# Designing a nanobody against a Curtobacterium glyoxalase

The target is a glyoxalase from Curtobacterium: MPTFVATVLQSPEPLRLARFSGALTGWTVHEDDPTWARVRPADGAGLSVQYDPEYVAPVWPSEAGAQNMQLHLDFQVEDLPGAVERAVGLGVREAAYQPQDDVRVLLDLDGHPFCLFLPGA

The starting nanobody, numbered sequentially along its chain, is: QVQLVESGGGLVQAGGSLRLSCAASGFTFSDHNMNWFRRAPGKEREFVAAITPNGRSTFYTDSVQGRFTISRDHAKNTVSLQMNSLRPEDTAVYYCAARSVVVDLEEPYWGQGTRVTVSA

The two are predicted to dock like this:
Amino acid sequence: MPTFVATVLQSPEPLRLARFSGALTGWTVHEDDPTWARVRPADGAGLSVQYDPEYVAPVWPSEAGAQNMQLHLDFQVEDLPGAVERAVGLGVREAAYQPQDDVRVLLDLDGHPFCLFLPGA
Amino acid sequence: QVQLVESGGGLVQAGGSLRLSCAASGFTFSDHNMNWFRRAPGKEREFVAAITPNGRSTFYTDSVQGRFTISRDHAKNTVSLQMNSLRPEDTAVYYCAARSVVVDLEEPYWGQGTRVTVSA
Repeated sequence: MPTFVATVLQSPEPLRLARFSGALTGWTVHEDDPTWARVRPADGAGLSVQYDPEYVAPVWPSEAGAQNMQLHLDFQVEDLPGAVERAVGLGVREAAYQPQDDVRVLLDLDGHPFCLFLPGA
Repeated sequence: QVQLVESGGGLVQAGGSLRLSCAASGFTFSDHNMNWFRRAPGKEREFVAAITPNGRSTFYTDSVQGRFTISRDHAKNTVSLQMNSLRPEDTAVYYCAARSVVVDLEEPYWGQGTRVTVSA
């Protein structure tokens, strides 16, 4: 049976994105080299960030014919305004389009959309 | 069985040059980033240089930028490190490493190392 080890994010600057991801999650950052970093919780699957010199940020919300977002990360939080403020303080921004009140869509340092959301969302 | 075999280390005077080589076998060379790391006496291993699978992007630690050149040879399954303007601070064991761009293996493959000593 396969074991799920990590989701791998593409990035033009893996170490920068990995440092943000570690700061956001509190997970340990392993900066293996400029092309690869791992962001690991104490238990369970984590994230890795892989260098891609051809990286193009996904489009979200979807547009016909665009290179649309296919996957994104969801992080449950207990204090949504506080969590958003903290994430923005780490250098990311909120997306322009916000479809619902109990979820906030943000763009990470490389433009990947990700969500912070309240329990029950 | 994955093997990375470094060669080309030795003793050289400050200001001199050496060329390190790493022969790779037991894995698909074209699917791997190739790296050089080094460990100086009494220090932790540190990143030196990296090259992407297609050879188009290279990366260097600040202290070697402009002095060292990483390259790879697709036909020979080798990665090399041309080390110019060597300094005593470059004295270390140099390790070749390979990291798959296809599979996230928690650790890269490592070679056994080749010793470089730079005399004043």

All structures and binding effects described here are predicted by computation, and none has been measured.

## The charged side chains of CDR3

Q: What does D104->Q, in the binder's CDR3, do to the starting design?

A: It is predicted to be harmful, so the starting design remains the incumbent, the best design so far. D104 lies against target W36, forms a salt bridge with target R40 and hydrogen-bonds to target S48. With glutamine, the complex cannot be modelled reliably. A longer, neutral side chain probably serves this site poorly because it cannot complement the arginine's charge.

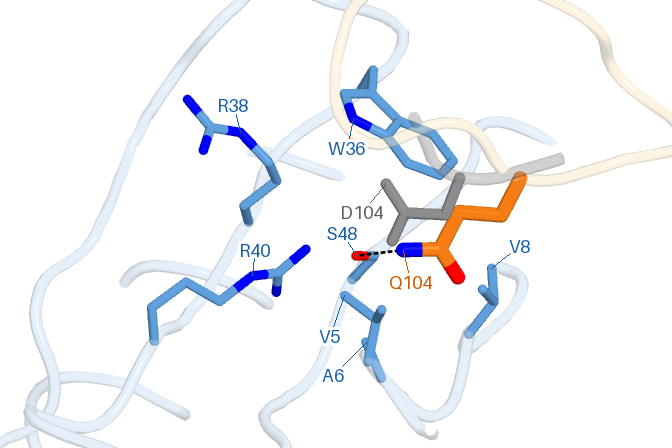
D104->Q is shown near target W36, R40 and S48, with the old side chain gray, the new one orange and target residues blue. Only one of the repeated predictions is pictured each time, with dashes for its possible hydrogen bonds; some don't hold up in repeat predictions, and the text doesn't count them.

Q: How does R99->I, in the same loop, fare?

A: This candidate underperforms in silico. Binder R99 rests against target D32 and W36 and makes a salt bridge with D32, although it also sits near the like charge of target R38. Isoleucine yields no trustworthy binding geometry, suggesting that arginine's reach and charge are worth more than relief from that repulsion.

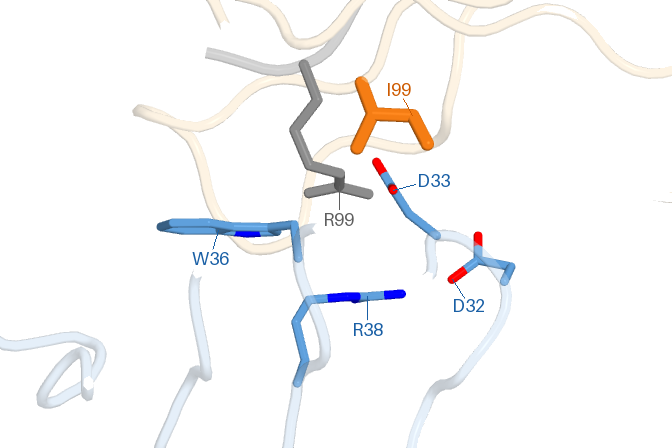
R99->I is shown with target D32, D33, W36 and R38.

## CDR2 and the surface around target Y51

Q: What happens when F59->Y adds a hydroxyl to a ring in the binder's CDR2?

A: The candidate comes out behind in the prediction. F59 nestles against target P34, T35 and Y51, whereas the tyrosine version cannot be placed with confidence. The hydroxyl may be hard to accommodate in this closely packed patch.

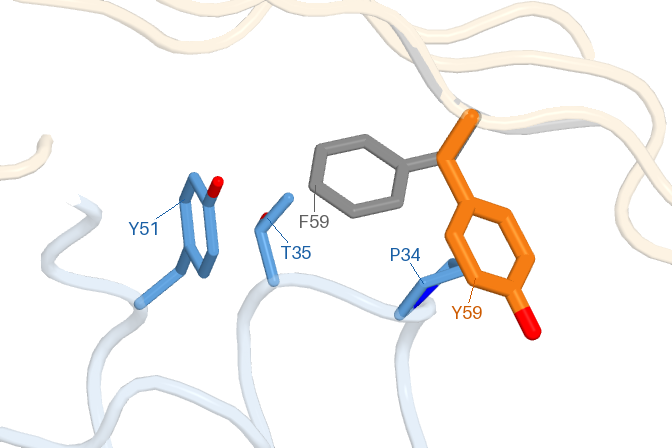
F59->Y is laid onto the earlier design's pose beside target P34, T35 and Y51.

Q: What about T52->I, also in CDR2?

A: It outperforms the incumbent in silico by a wide margin and is carried forward. Threonine packs against target Y51, while isoleucine reaches both Y51 and target P53. Elsewhere, binder R99 gains a salt bridge with target D33. Isoleucine keeps threonine's branched shape but is larger and nonpolar, which plausibly suits a surface made of tyrosine and proline rings.

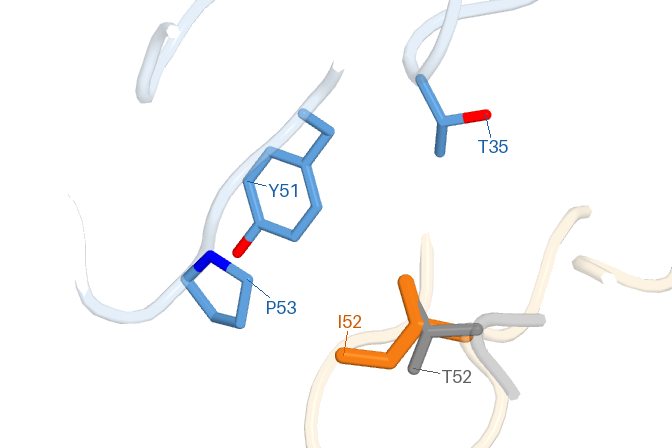
T52->I is shown with target T35, Y51 and P53.

## Along the CDR3 loop

Q: With I52 in place, what is the effect of R99->Y in CDR3?

A: The result is expected to be a much weaker binder. Arginine packs against target D32 and W36 and forms salt bridges with target D32 and D33. Tyrosine only grazes these residues. As with isoleucine, the likely problem is the absence of a long, positive side chain facing the acidic pair.

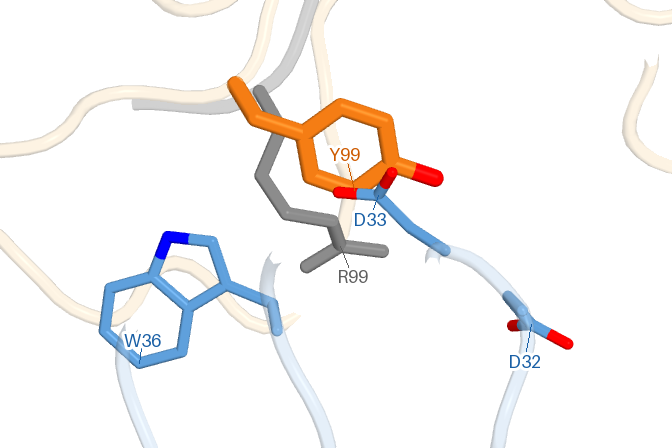
R99->Y is shown with target D32, D33 and W36.

Q: Does shortening a CDR3 acid through E107->D matter?

A: The replacement is predicted to be harmless but brings no gain, so the binder keeps E107. Neither side chain makes a lasting contact with the target, and the charge is unchanged.

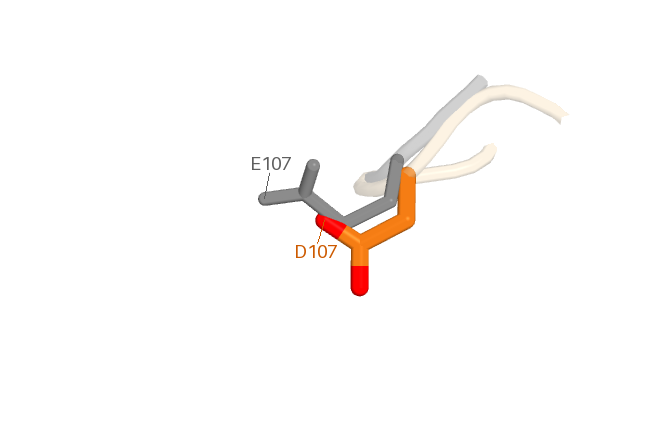
E107->D is shown with no target residue close enough to draw.

Q: And the same replacement next door, E106->D?

A: The prediction is roughly a tie, and the incumbent stays. Glutamate and aspartate both form a salt bridge with target R38, whose flexible side chain may absorb the difference in length.

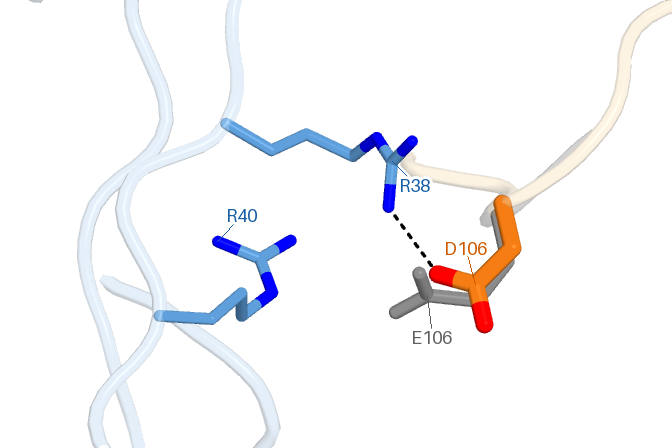
E106->D is shown with target R38 and R40.

Q: What comes of adding a positive charge to CDR3 with S100->K?

A: The candidate falls behind in the prediction. Serine just brushes target W36, and lysine finds no consistent partner. Binder R99 is no longer close to the like charge of target R38, yet that brings no net benefit. The contacts leave the loss unexplained, though an extra positive charge may be unwelcome in a loop facing target arginines.

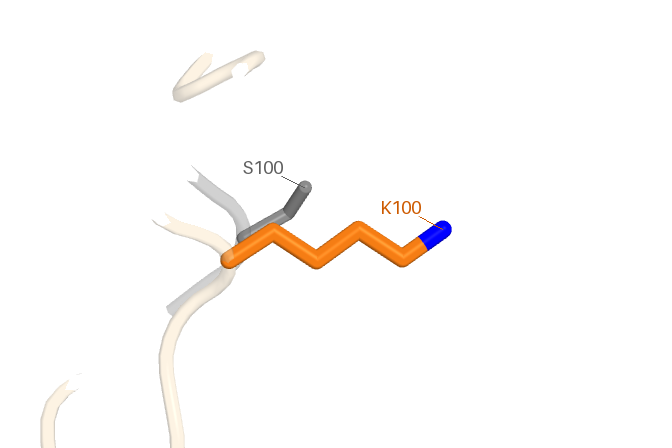
S100->K is shown with no target residue within drawing range.

## CDR1 and CDR2 around target T35 and Y51

Q: How does F59->Y behave now that CDR2 carries I52?

A: It is again predicted to be harmful. Phenylalanine contacts target P34, T35 and Y51, but tyrosine retains only P34. Binder S57 loses its hydrogen bond and packing with target Y51, and framework F47 loses touch with target D33. New contacts, from binder S57 to target P53 and a backbone hydrogen bond between binder E106 and target R38, do not compensate. The added hydroxyl appears to unsettle the surrounding patch.

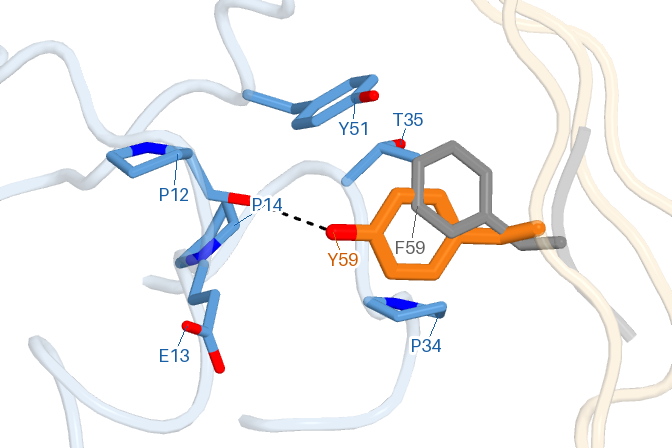
F59->Y is shown with target residues including P34, T35 and Y51.

Q: What does an aromatic ring do in CDR2, through I52->Y?

A: It underperforms badly in silico. Isoleucine fits against target Y51 and P53, while tyrosine leaves the binder without a reliable modelled position. The ring may be too bulky or too rigid for this spot.

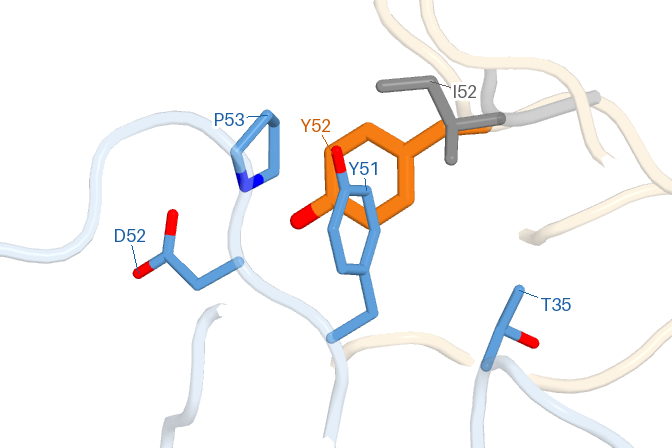
I52->Y is shown with target T35, Y51, D52 and P53.

Q: How does lengthening a CDR1 amide with N33->Q turn out?

A: The candidate is expected to be a weaker binder. Asparagine packs against and hydrogen-bonds to target T35. Glutamine does the same and adds a hydrogen bond to target D33. Meanwhile, binder R56 gains a salt bridge with target E54, and binder R99 loses its bridge with target D33. The longer amide may crowd its neighbours, but these mixed changes give no clear cause.

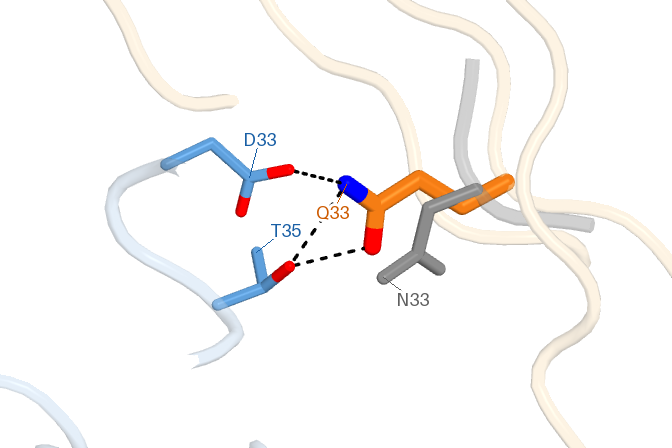
N33->Q is shown with target D33 and T35.

Q: What follows from removing a CDR1 charge with D31->N?

A: This replacement is predicted to be helpful and joins I52 in the incumbent. Neither residue contacts the target steadily, and binder R99 loses its salt bridge with target D33, so the contacts do not account for the gain. One possibility is reduced long-range repulsion from the target's acidic surface.

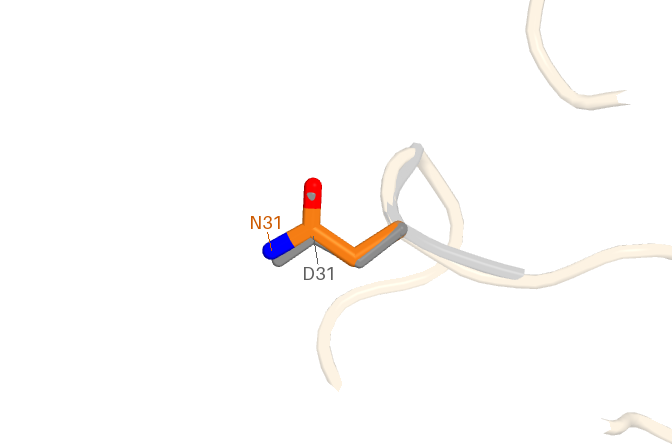
D31->N is shown with no target residue near enough to appear.

Q: With N31 present, where does I52->Y in CDR2 land?

A: It comes out far behind in the prediction. In this incumbent, isoleucine packs only against target Y51. Tyrosine touches target Y51 and P53 and hydrogen-bonds to the Y51 backbone. Binder N33, R99 and D104 also gain interactions with target T35, D33 and W36, respectively. These additions do not explain the result. The large ring may carry a cost in strain or buried polarity, so more contacts need not mean a better design.

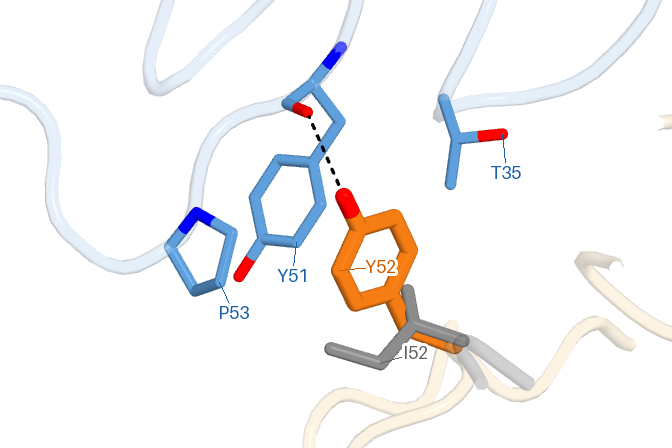
I52->Y is shown with target T35, Y51 and P53.

## The CDR3 and CDR2 sides of the interface

Q: What does E106->D in CDR3 do to this incumbent?

A: The two designs finish about level in silico, and E106 is retained. Glutamate pairs with target R38 and R40, whereas aspartate reaches only R38. Binder R99 regains its salt bridge with target D33. The link from position 106 to target R40 thus seems dispensable, or easily offset.

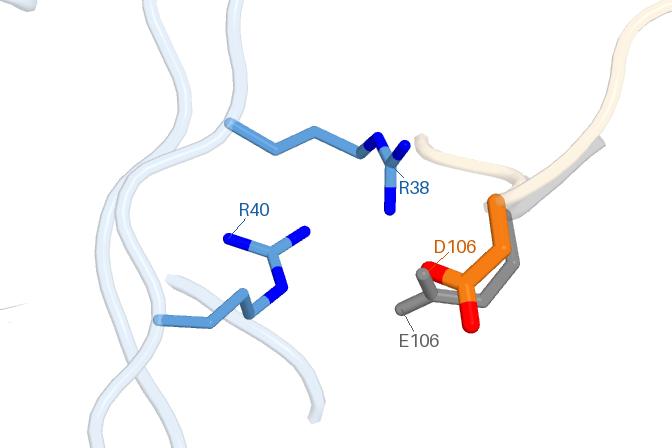
E106->D is shown beside target R38 and R40.

Q: What if I52->T restores the original CDR2 residue?

A: A weaker binder is expected, so isoleucine stays. Both side chains lie against target Y51. With threonine, binder N35 gains packing against target D33 and binder R56 pairs with target E54, while binder E106 loses its salt bridge with target R38. Isoleucine is favored here even without a contact to target P53, suggesting that its nonpolar character matters in itself.

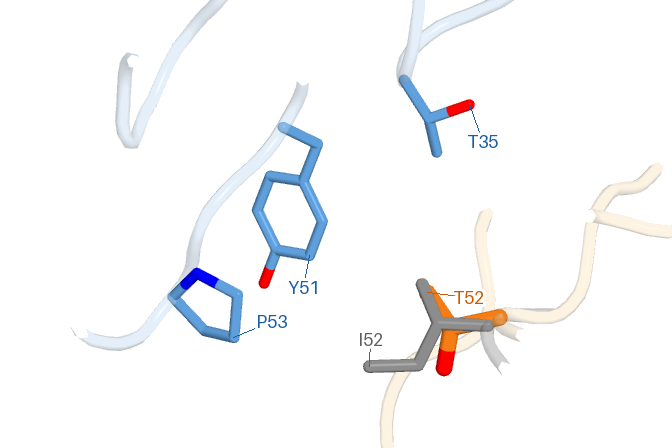
I52->T is shown with target T35, Y51 and P53.

Q: How does P53->Y, at the binder's own CDR2 proline, perform?

A: It comes out ahead in the prediction and is kept. Neither proline nor tyrosine holds a contact with the target. Binder N35 gains packing against target D33 and binder R99 gains a salt bridge with it, while binder E106 loses its bridge with target R38. Any explanation is indirect: replacing a rigid proline may let the loop settle differently.

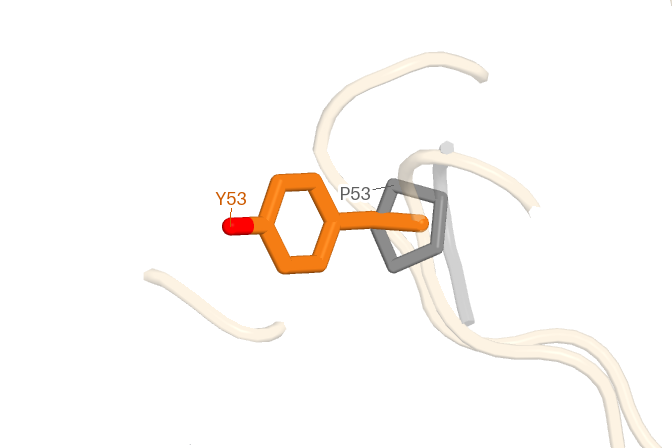
Binder P53->Y is shown with no target residue close enough to draw.

## The interface as a whole

The best design overall carries D31->N + T52->I + P53->Y. It comes out far ahead of the starting design in the prediction, and its interface is modelled with confidence.

Its sequence is: QVQLVESGGGLVQAGGSLRLSCAASGFTFSNHNMNWFRRAPGKEREFVAAIIYNGRSTFYTDSVQGRFTISRDHAKNTVSLQMNSLRPEDTAVYYCAARSVVVDLEEPYWGQGTRVTVSA

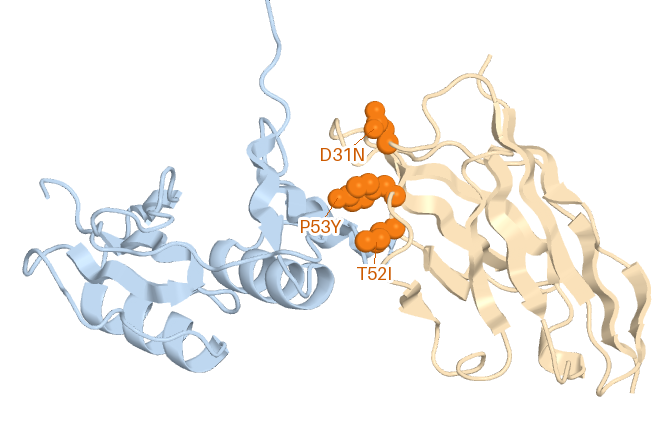
The final complex is shown with the target pale blue, the binder pale orange and the side chains that differ from the start as orange spheres.

Around target P34, T35, Y51 and P53, the predictions favor nonpolar side chains of a fitting size. At binder position 52, isoleucine is preferred to threonine and strongly preferred to tyrosine. At position 59, phenylalanine is preferred to tyrosine. Binder F47 and S57 support this patch, while R56 pairs with target E54 and V101 makes a backbone hydrogen bond with target Q50, although no candidate tests these positions.

In CDR3, the predictions favor complementary charges: arginine at 99 facing target D32 and D33, and aspartate at 104 facing target R40 and S48, both resting against target W36. Binder positions 106 and 107 accept either acid. In CDR1, the short amide of N33 suits target T35, beside the untested N35 on target D33. Away from direct contact, asparagine at binder position 31 and tyrosine at 53 are favored for reasons that remain uncertain.

The predictions argue against uncharged replacements like those tried at binder positions 99 and 104, tyrosine at 52 or 59, glutamine at 33 and lysine at 100.